How does a protein grip a surface that is both acidic and aromatic? Carboxylates need hydrogen bonds or positive charges to replace the water they give up, while aromatic rings need close nonpolar company. This largely helical site on a CdiI immunity protein domain-containing protein from Curtobacterium sets both demands side by side.

The target sequence is: MTGLTEIGYENYSEAIPLLGGFLENLYQYWWDDYSSVADYVDFYIDGLSREELAGMSKEFVSLGADGAEGREVDAFLRRMNANYRLGSGSGRALLREVGKRVKELADGAVPKVFD

The binder, a nanobody, starts as: QVQLQESGGGLVQAGGSLRLSCTTSGFTAGLKAISWFRQAPGEEREFVGAIRIRDGSTDYADSVKGRFTISRDNAKNTFYLQMNSLKTEDTAVYYCAAAFHPRPDDPEVFGYWGQGTQVTVSS

Nothing here is measured in a laboratory; structures and binding effects alike are computed. Residues are numbered sequentially along each chain, not by an antibody scheme. Each variant mutates the best binder so far, called the template.

## Positions 32 and 112

In the binder's CDR1, K32 lies against target F43 and Y44 and hydrogen-bonds to their backbone and that of D46. In CDR3, Y112 hydrogen-bonds to target E24 and N25. What does K32→V/Y112→G do?

It is predicted to diminish binding greatly, leaving no reliable bound arrangement. Neither replacement can make side-chain hydrogen bonds, a likely cause, though the two losses cannot be separated.

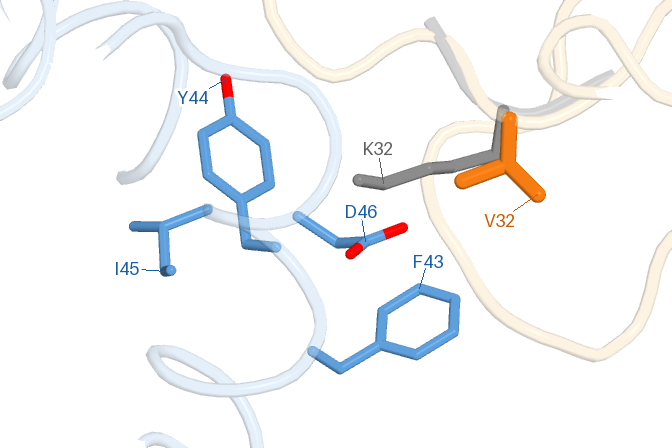
K32→V beside target F43, Y44 and D46, with the old side chain gray, the new orange and the target's residues blue. Throughout, dashed lines are the polar contacts of just the one model drawn; the description keeps to bonds found in a majority of the models.

## Positions 30 and 103

Binder G30 grazes target Y44 and L48, while R103 forms a salt bridge with target D33. How does G30→K/R103→K fare?

Predicted binding is sharply diminished, and the nanobody's placement becomes uncertain. Lysine may crowd position 30, or lack arginine's reach at 103.

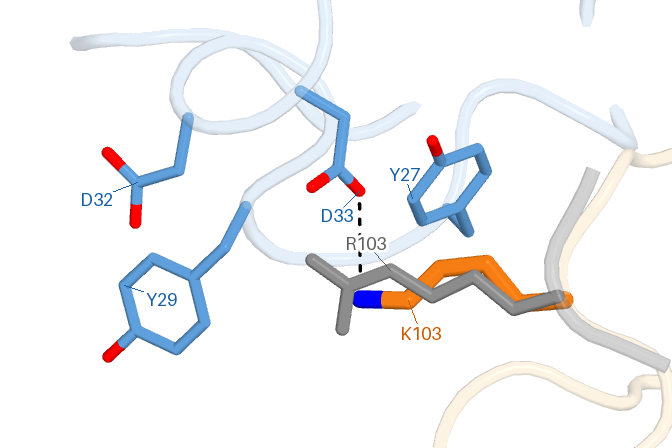
R103→K near target Y27, Y29, D32 and D33.

## Positions 54 and 100

R54 in CDR2 pairs with target D46, and binder F100 rests on target N25. What follows from R54→A/F100→H?

This pair is predicted to diminish binding. No dependable complex emerges, but alanine cannot keep the salt bridge and histidine offers a smaller, more polar ring. Either could matter.

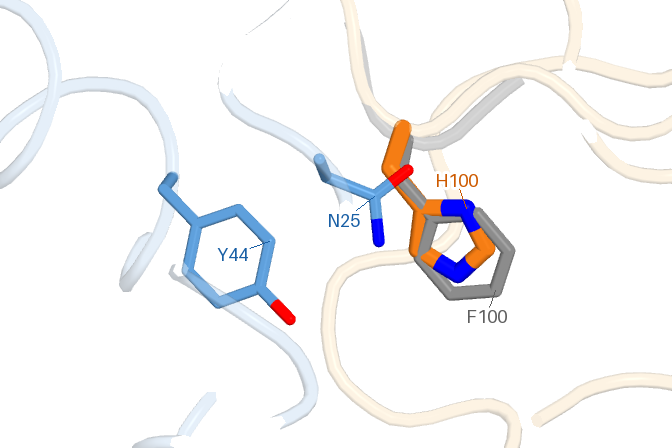
F100→H beside target N25 and Y44.

## Position 30

With no side chain, binder G30 only skims target Y44 and L48. What would G30→A change?

The mutation is predicted to boost binding, and this variant becomes the template. A30 now sits against target Y44. Its methyl probably fills a small gap and may also steady the loop.

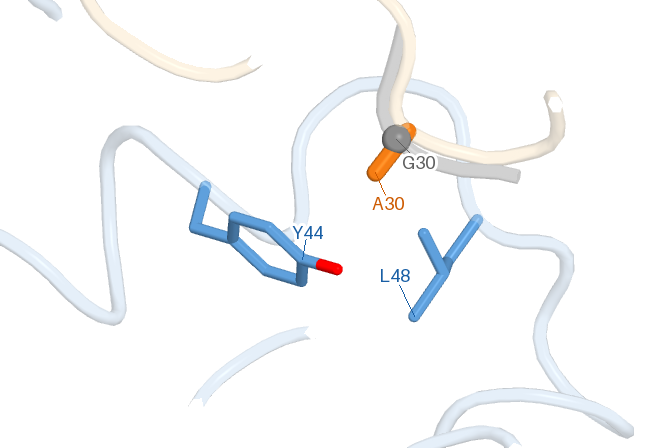
G30→A beside target Y44 and L48.

## Positions 27, 54 and 103

Binder F27 touches target L18, while R54 and R103 pair with target D46 and D33. Where does F27→L/R54→S/R103→Q lead?

Computed binding is greatly diminished, with no trustworthy docking geometry. Removing both positive partners of the aspartates is a plausible cause, although no mutation is isolated.

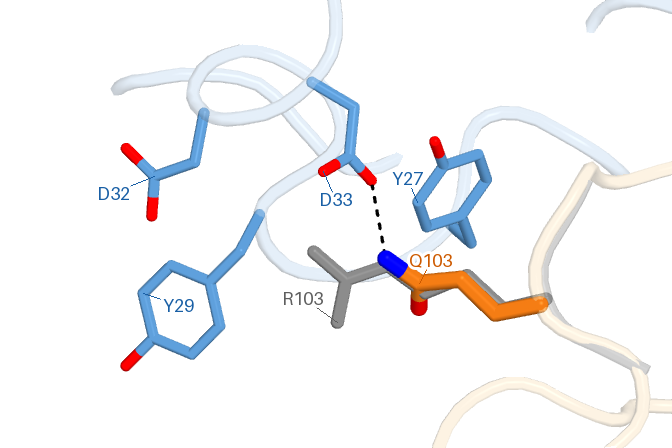
R103→Q near target Y27, Y29, D32 and D33.

## Position 110

Binder F110 makes no lasting contact with the target. What happens when F110→Y adds a hydroxyl?

That small addition is predicted to diminish binding severely. Y110 makes no lasting contact either, so the contacts do not explain the result.

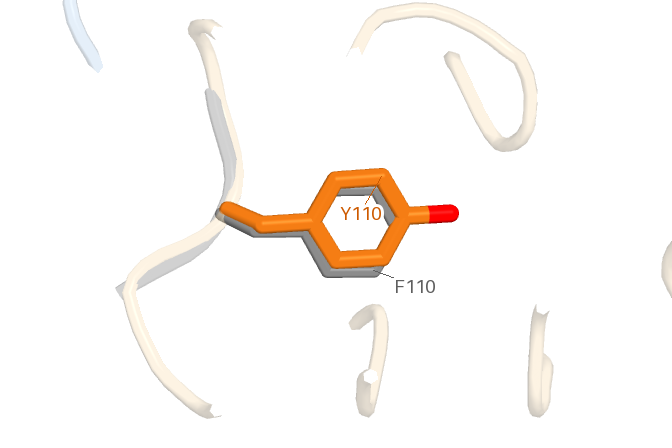
F110→Y, with no target residue close enough to draw.

## Positions 27, 101 and 102

Binder F27 meets target L18, H101 meets target Y27, and P102 nestles among target Y27, Y34 and F43. How about F27→I/H101→F/P102→I?

Together they strongly diminish predicted binding. I27 has no stable contact, although F101 adds target Y40 and binder R103 packs against target D33. I102 trades target Y27 for D33 and gains a backbone hydrogen bond to Y34. The new contacts may not repay the loss of proline's rigidity or the packing at 27.

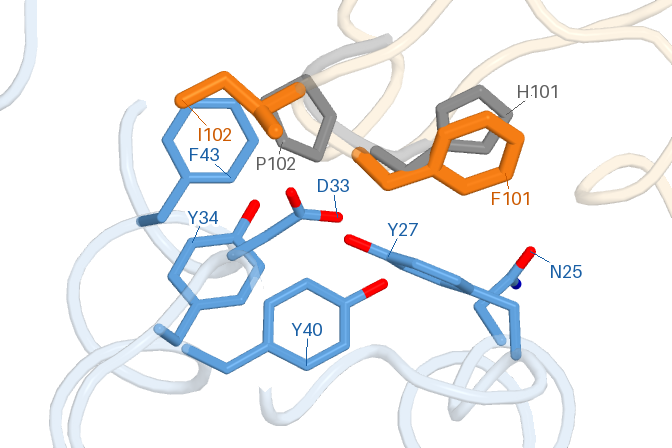
P102→I and H101→F among target Y27, D33, Y34, Y40 and F43.

## Positions 27 and 109

Binder F27 leans on target L18, and binder V109 on target Y27. What comes of F27→L/V109→L?

The two leucines are predicted to boost binding, and both enter the template. Each keeps its predecessor's partner. A better nonpolar fit is possible, but the contacts do not reveal which mutation helps.

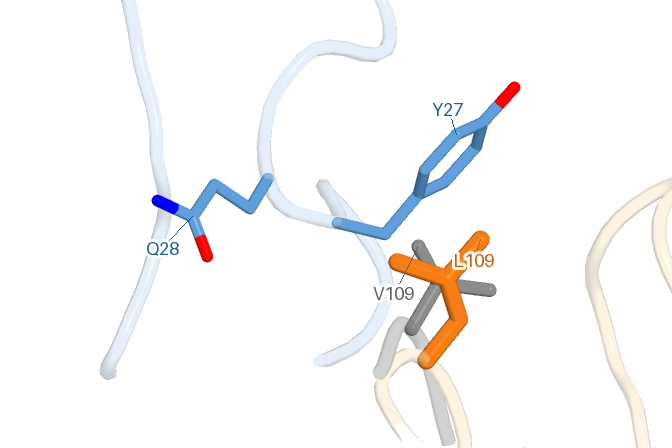
V109→L beside target Y27 and Q28.

## Positions 54, 104 and 111

Binder R54 bridges to target D46, while P104 and G111 have no persistent partners. What should we expect from R54→K/P104→I/G111→K?

Predicted binding gets a boost, so all three are carried forward. K54 keeps the salt bridge, I104 remains unengaged, and K111 hydrogen-bonds to the backbone of target E24, while binder L109 eases off target Y27. The new bond and added positive charge may suit this acidic site, though credit belongs to the set.

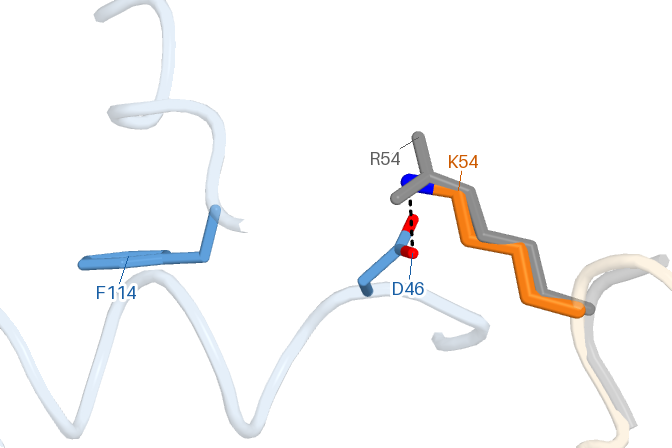
R54→K near target D46 and F114.

## Position 32

Binder K32 still hydrogen-bonds to the target backbone at F43, Y44 and D46. What does K32→Q do on its own?

Glutamine is predicted to diminish binding greatly. Q32 touches target F43 but loses those bonds and the Y44 packing, while binder L109 picks up target Q28. Lysine's long, charged arm probably serves clustered carbonyls better than a neutral amide can.

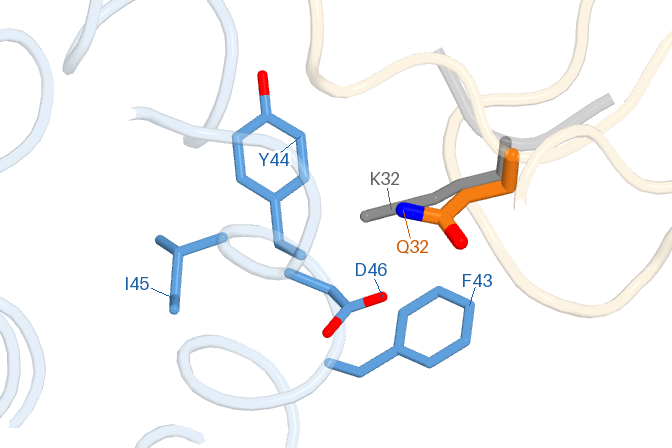
K32→Q beside target F43, Y44, I45 and D46.

## Position 102

Binder P102 sits among the rings of target Y27, Y34 and F43. How does the site respond to P102→E?

Modelled binding is diminished. E102 retains only target F43, although binder L109 regains target Y27. A flexible acid probably fits this aromatic hollow less well than a compact ring.

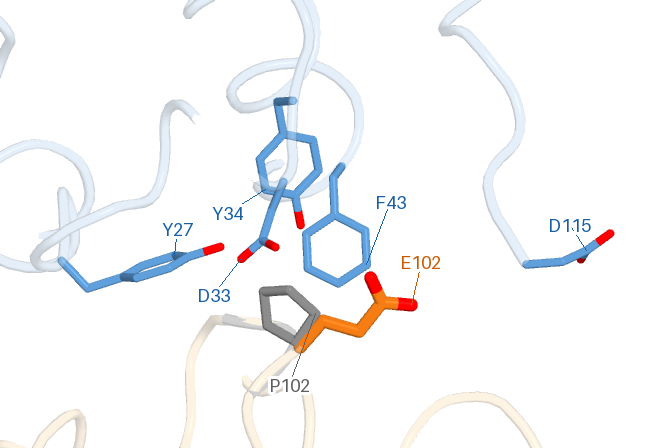
P102→E near target Y27, D33, Y34 and F43.

## Positions 100, 101 and 103

Binder F100 now touches target N25 and Y44. H101 and R103 both meet target Y27, and R103 also pairs with target D33. What about F100→T/H101→L/R103→V?

The combination is predicted to diminish binding steeply and yields no convincing complex. Two rings and a charge vanish together, so any of them could be responsible.

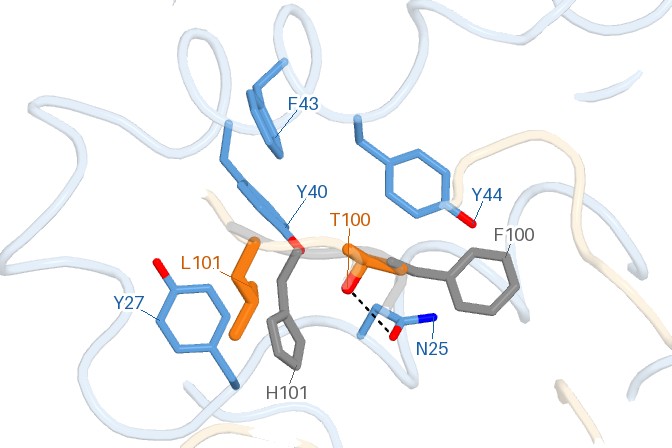
F100→T and H101→L near target N25, Y27, Y40, F43 and Y44.

## Position 102 again

What if P102→R puts a positive charge where the binder's proline meets target Y27, Y34 and F43?

Arginine also diminishes predicted binding. R102 packs against target D33, Y34 and F43 and hydrogen-bonds to the D33 backbone, but loses Y27. Binder R103 and L109 gain packing on target D33 and Y27, respectively. Since both charges fall short, proline's shape is probably what counts.

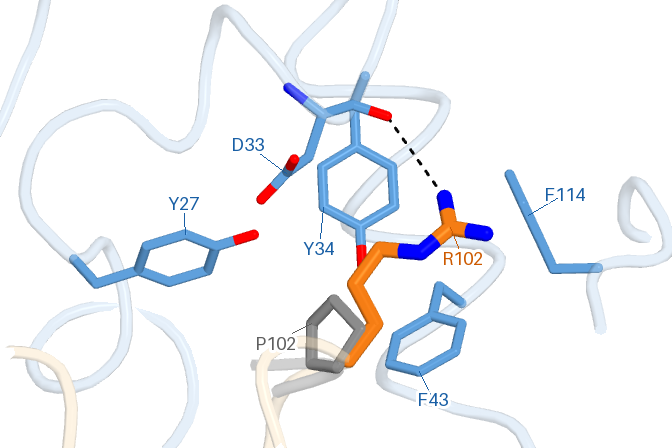
P102→R near target Y27, D33, Y34 and F43.

## Position 109

Binder L109 only brushes target Y27 and Q28. What is the effect of L109→T?

It is predicted to diminish binding. Yet T109 settles against target Y27, and binder R103 gains target Y29, so these contacts do not account for the decline.

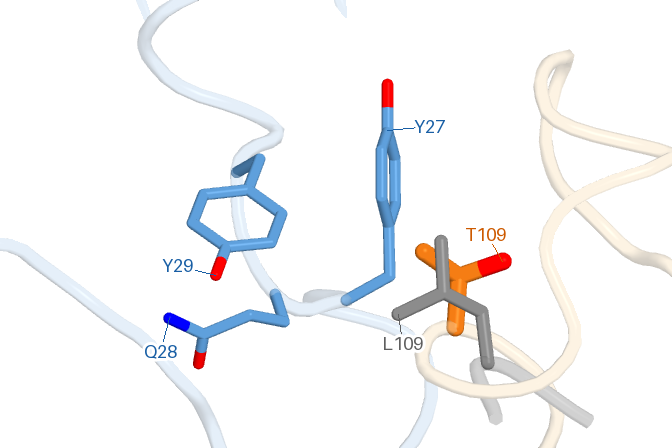
L109→T beside target Y27, Q28 and Y29.

## Positions 27 and 103

Binder L27 now lightly touches target P17, while R103 holds target Y27 and D33. How does L27→P/R103→E play out?

Expected binding is heavily diminished. P27 has no regular partner and E103 lies near the negative charge of target D33, although binder Q1 gains a hydrogen bond to the backbone of target Y9. Repulsion is a likely cause, and proline may also distort CDR1.

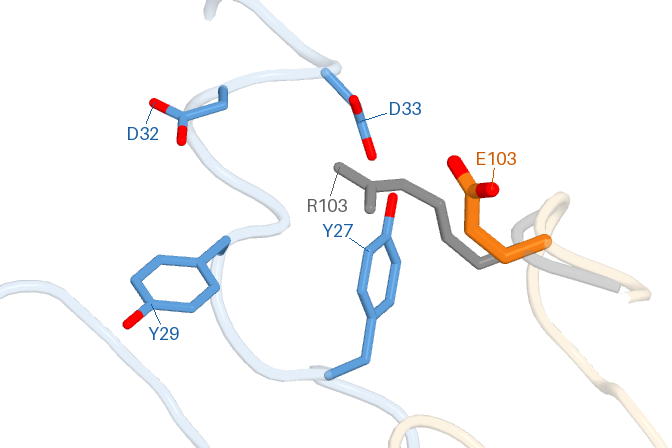
R103→E near target Y27, Y29, D32 and D33.

## Positions 30, 102 and 103

Binder A30 rests on target Y44, P102 on target Y27, Y34 and F43, and R103 engages target Y27 and D33. What does A30→M/P102→V/R103→Q bring?

These mutations greatly diminish computed binding, and no credible pose remains. Crowding at 30, a looser CDR3 and the missing charge could each contribute.

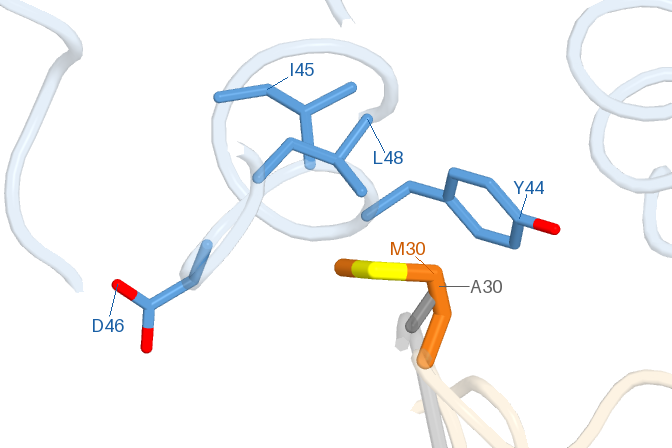
A30→M near target Y44, I45, D46 and L48.

## Positions 27 and 111

Binder L27 grazes target P17, and K111 hydrogen-bonds to the backbone of target E24. What happens when L27→F/K111→G restores the starting residues?

The reversal is predicted to diminish binding. Neither restored residue keeps a stable contact. This supports a role for the K111 bond without separating it from the effect at 27.

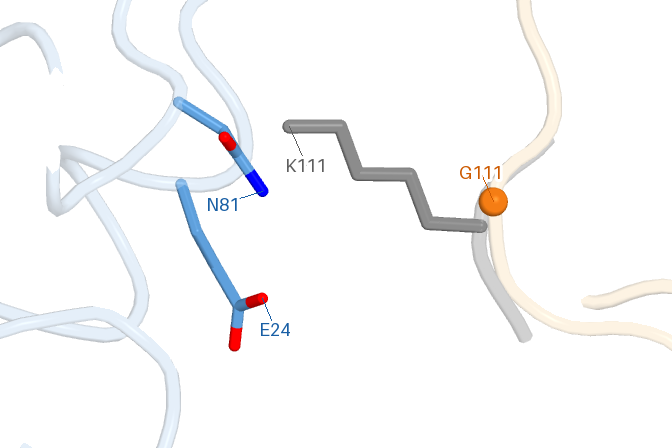
K111→G near target E24 and N81.

## What the predictions favor

The best design carries F27→L/G30→A/R54→K/P104→I/V109→L/G111→K. Together these are predicted to boost binding greatly over the start, with a confidently modelled interface.

Its sequence is: QVQLQESGGGLVQAGGSLRLSCTTSGLTAALKAISWFRQAPGEEREFVGAIRIKDGSTDYADSVKGRFTISRDNAKNTFYLQMNSLKTEDTAVYYCAAAFHPRIDDPELFKYWGQGTQVTVSS

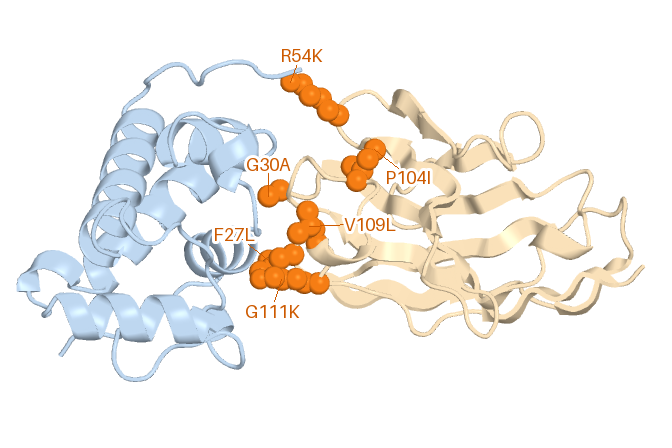
The final complex, with the target pale blue, the binder pale orange and side chains that differ from the start as orange spheres.

So what does this target want? The predictions favor compact packing against its aromatic rings, surrounded by positive side chains. Single mutations give the clearest lessons: lysine at binder 32 for the target backbone at F43, Y44 and D46, proline at 102 for target Y27, Y34 and F43, and alanine at 30 for target Y44. Leucine is favored over threonine at 109, and phenylalanine over tyrosine at 110, for reasons the contacts leave open.

Combined mutations suggest, less directly, arginine at binder 103 for target D33, a positive residue at 54 for target D46, and lysine at 111 for the backbone of target E24. They also support keeping binder L27, the rings of F100 and H101, and Y112 with its hydrogen bonds to target E24 and N25.

The predictions discourage neutralizing or reversing those positive charges, replacing binder P102, and possibly placing a long side chain at 30. Extra contacts alone do not ensure a predicted gain.